# Side-chain changes in a minibinder against ribosomal silencing factor RsfS

The binder covered a largely hydrophobic surface of the ribosomal silencing factor RsfS from Clostridia, formed by a face of β-sheet, neighboring helical segments and a loop, with charged residues at its margins. The starting design, a 68-residue minibinder, met the sheet and helices mainly through its second helix and laid its N-terminus along the loop.

Target sequence: MDQKAIALAAAKALDAKRGKDIVVLKVDEMTVITDYMVIATGRSVPQVKALAENVEEELAKLDLFARRREGVNEGHWCILDYGDVMVHIFHEQDREYYQLERLWSNGTNEVEFESDGNETSAEE

Starting binder sequence: MKTFAQTADKIAEEGKSGKISLDQAINRLRVLGALIARIIGPDDPEYKSSKKTIKSIEKKIKELKKLQ

This is the structural model for those sequences.
């Protein structure tokens, strides 16, 4: 399955559970760590956990399983590592503290995705 | 395409050259180190090199702080 399609499926799973500030970055020309990073915010520790679990559930339907999962029970900085795609889910405070996307964004590598009838995309 | 160590080198050089501010470079190095520490455990084949990279990041942060 195409790595971009996997990243977009993860973003859709995050959006379906009302993940906030979802960003998909293509990083394959920047680092060997992964090809795509999907970054989202949960408004509470329980929501961060629910977001992570929904990503895992939806990607399992595509026969995809994370090789590493970190911080899911903690609920502050959750990482689901699918190899070619790495999913980061932050609690709101931790998203602001780390601002991980500033490390990997170059102004031209954000991948657009369509939100499925959620809140209007007022955020740029 | 860059490893963690190469990414750290690039950030430090961008801070030294003024392409990004010293504060930005220091913060990005701190976040990179935190990321490495979270994803690389003792059983990872890259554990030794990742520990070395974290120490190099700490040294780069100290050096950039001296330039402030």
């Amino acid at each position: 399955m195409d790595q971009k399609a996997i990243a977009l499926a993860a973003a859709k799973a995050l959006d379906a559970k009302r993940g906030k500030d979802i960003v998909v970055l293509k990083v394959d020309e920047m680092t060997v760590i992964t090809d795509y990073m999907v970054i989202a915010t949960g408004r509470s520790v329980p929501q961060v956990k629910a977001l992570a679990e929904n990503v895992e559930e939806e990607l399992a339907k595509l026969d995809l399983f994370a090789r590493r999962r970190e911080g899911v029970n903690e609920g502050h900085w959750c990482i689901l590592d699918y190899g070619d795609v790495m999913v980061h889910i932050f609690h709101e405070q931790d998203r602001e503290y780390y601002q991980l996307e500033r490390l990997w964004s170059n102004g031209t590598n954000e991948v657009e995705f369509e939100s499925d009838g959620n809140e209007t995309s007022a955020e740029e | 395409m860059k490893t963690f160590a190469q990414t750290a080198d690039k950030i430090a050089e961008e801070g030294k050259s003024g392409k990004i501010s010293l504060d930005q470079a220091i913060n990005r190095l701190r976040v990179l180190g935190a990321l490495i520490a979270r994803i690389i455990g003792p059983d990872d084949p890259e554990y030794k090199s990742s520990k070395k990279t974290i120490k190099s990041i700490e040294k780069k942060i100290k050096e950039l702080k001296k330039l402030q």

All structures and changes in binding described here were computed, and none was measured. Each variant was made from the best design up to that point, called the incumbent, and compared with it. All changes were to binder residues.

## 1. R38E

After R38E, the binder was predicted to bind more loosely. In helix 2, R38 had formed a salt bridge with target E74, hydrogen-bonded to the backbone of W77 and rested against W77 and I79. The variant could not be placed reliably, but glutamate cannot donate that hydrogen bond and may have been repelled by E74.

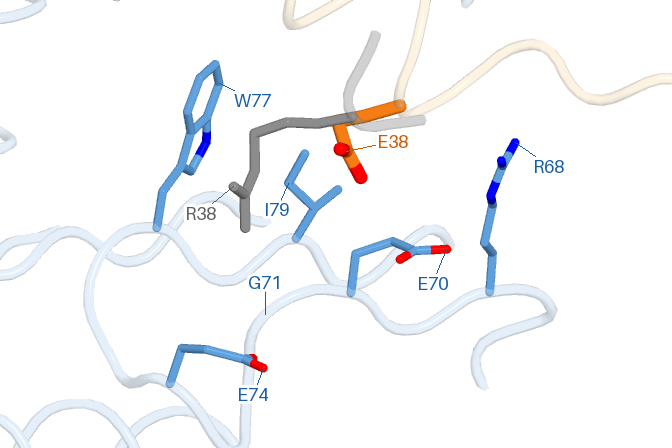
R38E near target E74, W77 and I79, with the old side chain in gray, the new one in orange and target residues in blue. In every panel, a dashed line is a polar contact in that particular model; the description keeps to bonds found in a majority of the models.

## 2. V31A

Next to the incumbent, the V31A variant was predicted to bind far better, and it was carried forward. In helix 2, valine had touched target Y98 and L100, whereas alanine touched only Y98. However, binder L32 gained contact with target W104, and binder A34 with Y98. The smaller side chain probably let the helix settle closer to the target.

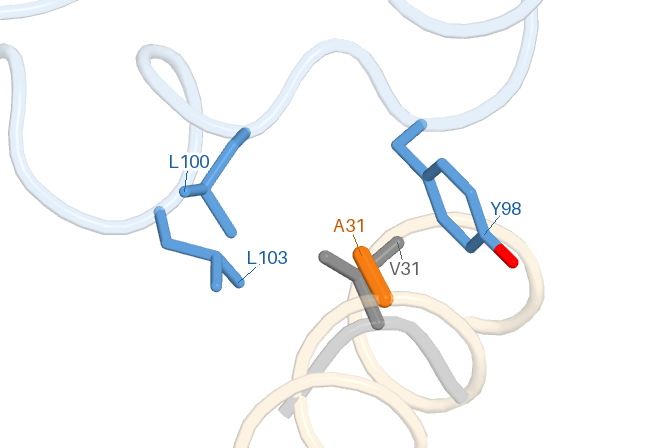
V31A beside target Y98, L100 and L103.

## 3. L35V

Modelling suggested that L35V greatly hindered recognition of the target. L35, in helix 2, had lain against target W77 and W104, and no dependable binding mode emerged with valine. Being shorter and β-branched, valine may have failed to reach these rings while also suiting the helix less well.

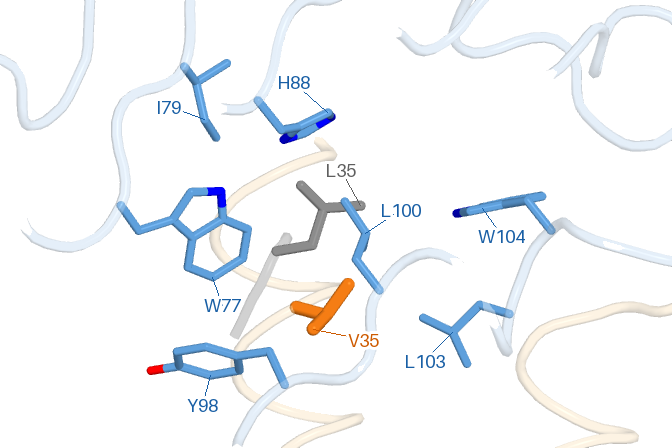
L35V among target residues including W77, I79 and W104.

## 4. M1R

With M1R, the binder was expected to bind more tightly, and the change was kept. The N-terminal methionine had only grazed target M30. Arginine lay along target D28, E29, T31 and V32, hydrogen-bonded to the backbones of D28 and T31, and formed a salt bridge with D35. Its length and positive charge appeared well matched to this acidic loop.

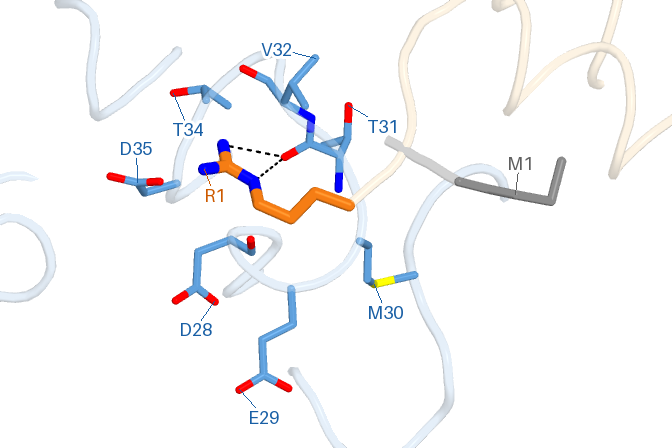
M1R near target D28, E29, T31 and D35, with the old binder laid onto the new pose.

## 5. R38W

Compared with the incumbent, the R38W variant had far worse predicted binding. Arginine had contacted target W77 and I79 while hydrogen-bonding to the W77 backbone. No convincing complex was obtained with tryptophan, whose rigid, uncharged ring was presumably a poor substitute for a flexible cation.

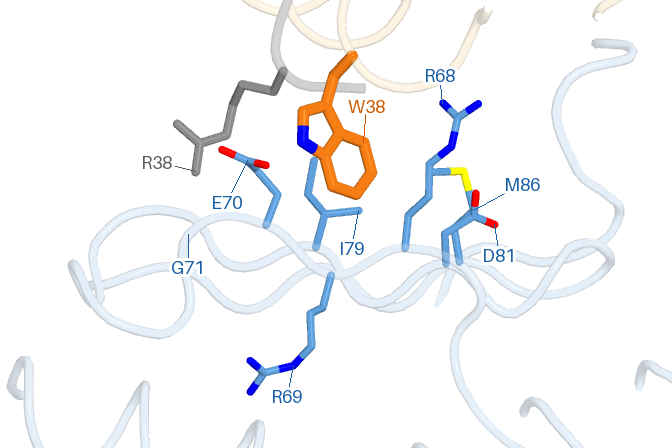
R38W near target R68, E70 and I79.

## 6. L35R

The calculations indicated that L35R severely impaired recognition. Leucine had sat against target W77 and W104, and the arginine variant had no well-defined position on the target. Burying a charge here was probably costly, which, together with L35V, suggested that both hydrophobicity and shape mattered.

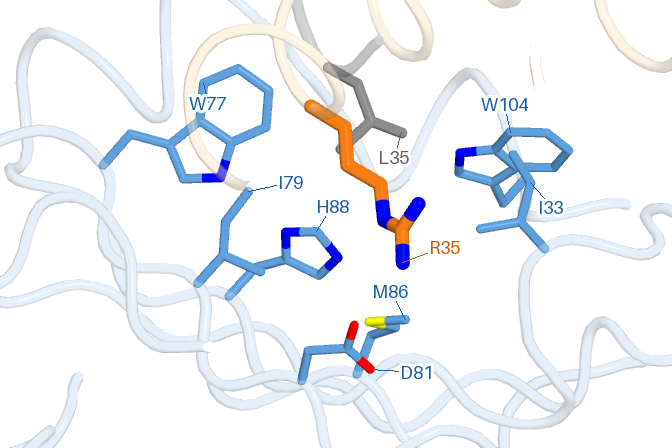
L35R with target W77, I79, H88 and W104.

## 7. R38K and I40S

After R38K and I40S together, predicted binding was tighter, and both were carried forward. Lysine preserved the hydrogen bond to the backbone of target W77 and the contacts with W77 and I79. In the loop after helix 2, I40 had only brushed target R68, and serine made no persistent contact. The salt bridge between binder D44 and target R68 was lost. These contacts did not explain the gain, and neither change could be credited alone.

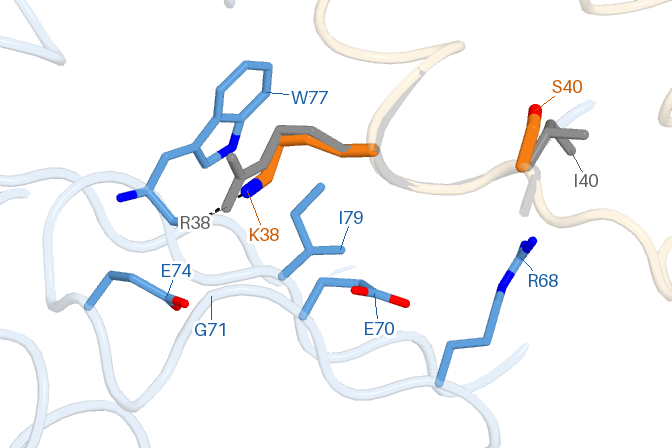
R38K and I40S near target R68, E74, W77 and I79.

## 8. A34I

Against the incumbent, the A34I variant was computed to bind far worse. Both side chains at this helix 2 position contacted target W77 and Y98. Binder I39 gained contact with target M86 and binder D44 regained its salt bridge to R68, while binder R30 no longer packed against target Y97. The added bulk may have shifted the helix on the aromatic surface.

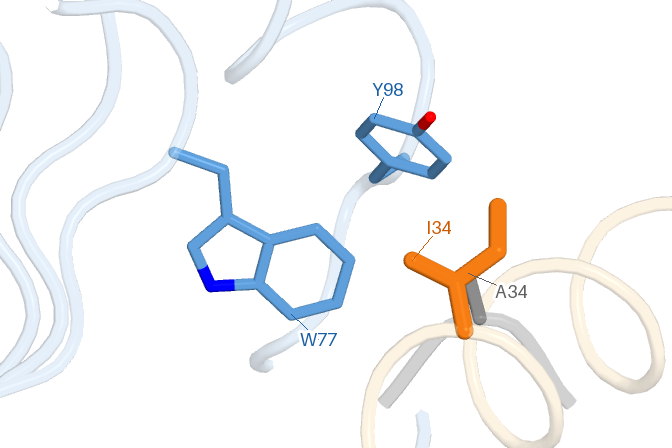
A34I beside target W77 and Y98.

## 9. K2Y

Modelling suggested that K2Y had little effect on recognition, and the incumbent was retained. In the N-terminal loop, both residues hydrogen-bonded through their backbone to target M30, T31 and V32. This reliance on main-chain atoms probably explained the tolerance of a very different side chain.

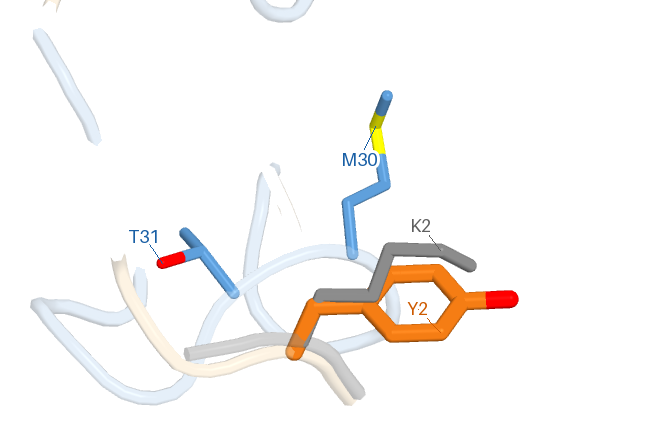
K2Y beside target M30 and T31.

## 10. I39D

After I39D, the binder was predicted to bind much more loosely. At the end of helix 2, I39 had contacted target I79, with its backbone hydrogen-bonded to target R68. The variant's placement was uncertain, but aspartate plausibly removed nonpolar packing and put a charge against a hydrophobic part of the sheet.

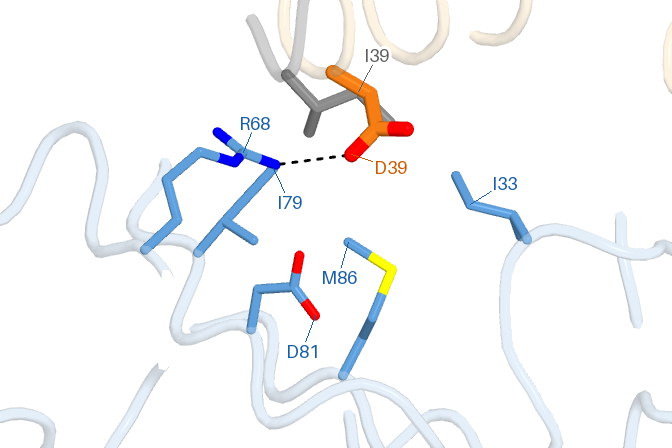
I39D near target R68, I79, D81 and M86.

## 11. L32M

Next to the incumbent, the L32M variant was expected to bind worse. In helix 2, leucine had spanned target L103 and W104, but methionine kept only L103. Binder I39 also lost contact with target I79, although binder R30 gained a hydrogen bond to the backbone of target Y97. The branched tip of leucine seemed to fit this patch better than a flexible, linear chain.

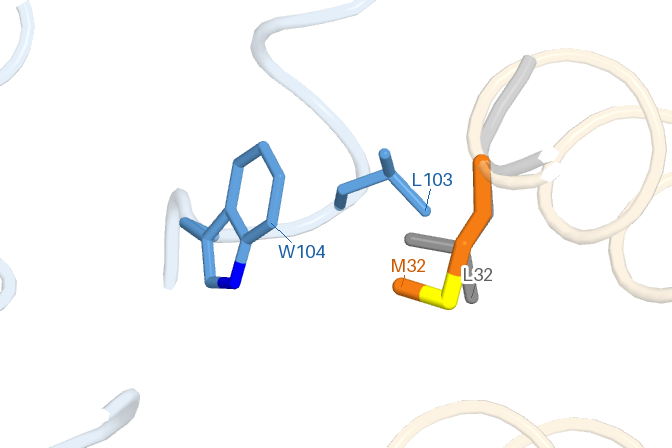
L32M beside target L103 and W104.

## 12. F4P

The calculations indicated that F4P enhanced recognition, and this variant became the incumbent. At the start of helix 1, phenylalanine had touched target I33 and W104, whereas proline touched only I33. Binder I39 gained contact with target M86, and binder K2 lost its hydrogen bond to target T31. Proline often suits the first turn of a helix and may have steadied this segment, although the contacts alone gave no clear explanation.

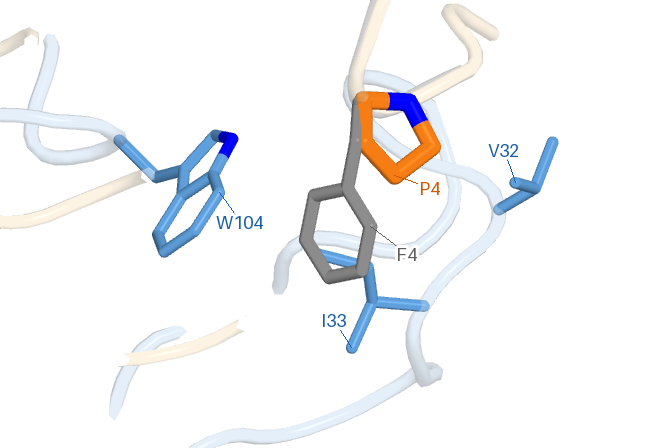
F4P near target V32, I33 and W104.

## 13. R30Q

With R30Q, the binder was predicted to bind about as before, and the change was not kept. R30, in helix 2, had lain against target Y97 and hydrogen-bonded to its side chain and backbone. Glutamine only skimmed Y97 and Y98, but binder N27 gained a hydrogen bond to the Y97 backbone, possibly compensating.

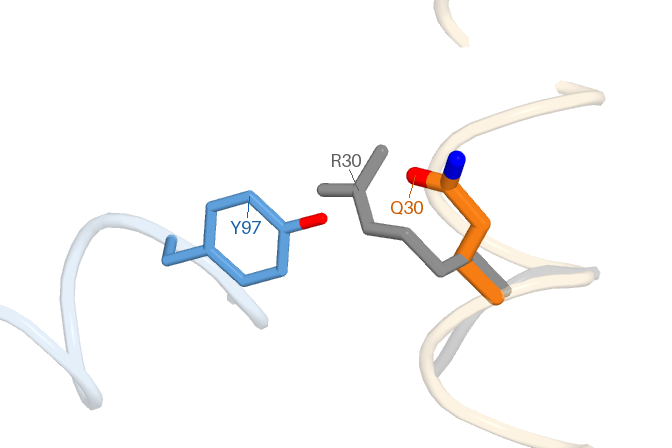
R30Q beside target Y97.

## 14. L35R

Relative to the current incumbent, the L35R variant again had far worse predicted binding. Leucine had still contacted target W77 and W104, and arginine again yielded no reliable complex. The intervening changes had apparently not eased the need for nonpolar packing here.

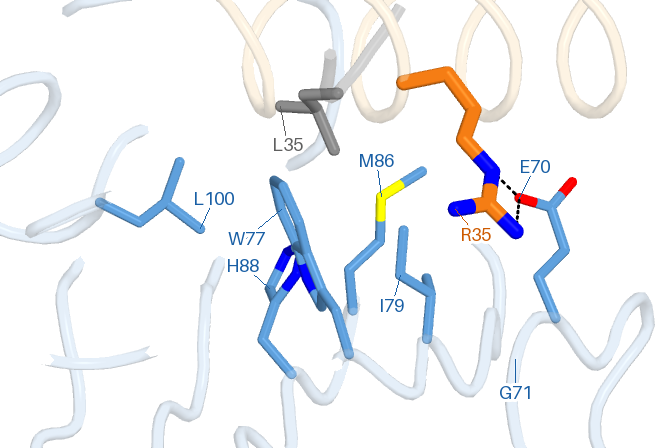
L35R with target W77, I79, H88 and L100.

## 15. R30D

Modelling suggested that R30D left recognition essentially unchanged, and the incumbent stood. Aspartate hydrogen-bonded to target Y97 but lacked arginine's packing and its bond to the Y97 backbone, which binder N27 again took up. Tolerance of a reversed charge implied that position 30 contributed little through electrostatics.

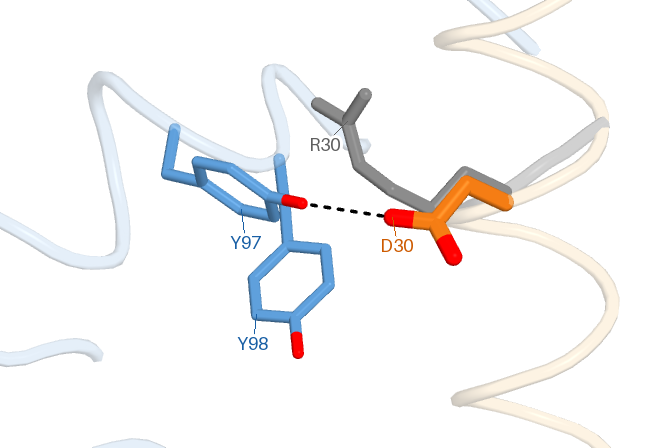
R30D beside target Y97 and Y98.

## 16. A31L

After A31L, binding was computed to be much weaker. Leucine reached target L100 and L103 as well as Y98, alanine's only partner, but binder A34 lost contact with Y98. As with valine, the larger side chain probably held the helix away from the surface despite touching more of it.

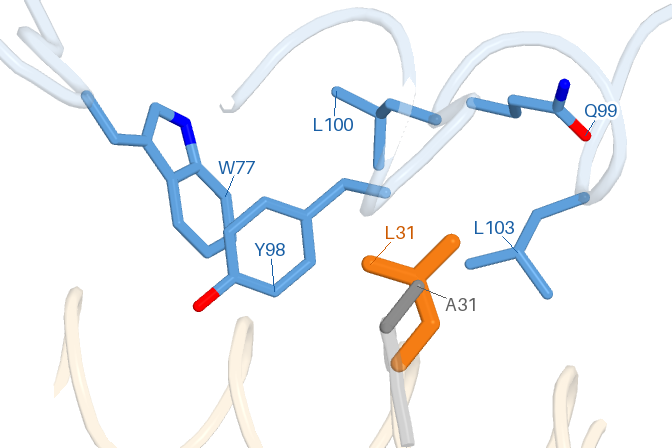
A31L among target Y98, L100 and L103.

## 17. I39Y

Compared with the incumbent, the I39Y variant was predicted to bind far worse. Tyrosine kept the backbone hydrogen bond to target R68 and the contact with M86, leaned on R68 and D81, and hydrogen-bonded to D81, but lost I79. Binder K38 gained contact with target E70. The new contacts with charged residues apparently could not replace the compact, nonpolar fit of isoleucine.

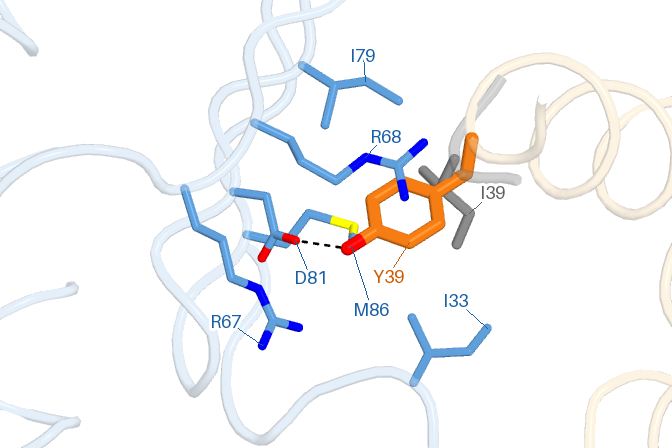
I39Y near target R68, I79, D81 and M86.

## Final design and target preferences

The best design carried M1R, F4P, V31A, R38K and I40S. It had a confidently modelled interface and was predicted to bind far better than the start.

Final binder sequence: RKTPAQTADKIAEEGKSGKISLDQAINRLRALGALIAKISGPDDPEYKSSKKTIKSIEKKIKELKKLQ

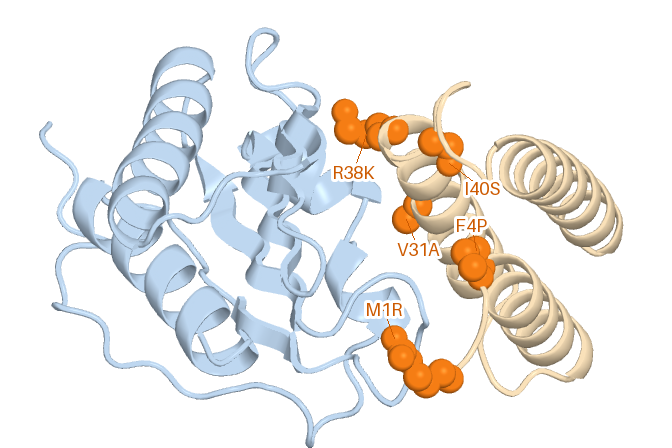
The final complex, with the target in pale blue, the binder in pale orange and side chains that differ from the start as orange spheres.

The predictions favored a binder helix seated closely on the target's hydrophobic surface. This called for alanine at binder positions 31 and 34, facing target Y98 and W77, leucine at 32 and 35 against L103, W104 and W77, and isoleucine at 39 against I79 and M86. Flexible cations were preferred at position 38, by the backbone of target W77, and at position 1, along the acidic loop. Proline was favored at position 4, while positions 2 and 30 tolerated the changes tried. The predictions disfavored added bulk at 31 and 34, altered shape at 32 and 35, charge at 35 and 39, an acid at 38, and aromatic rings at 38 and 39.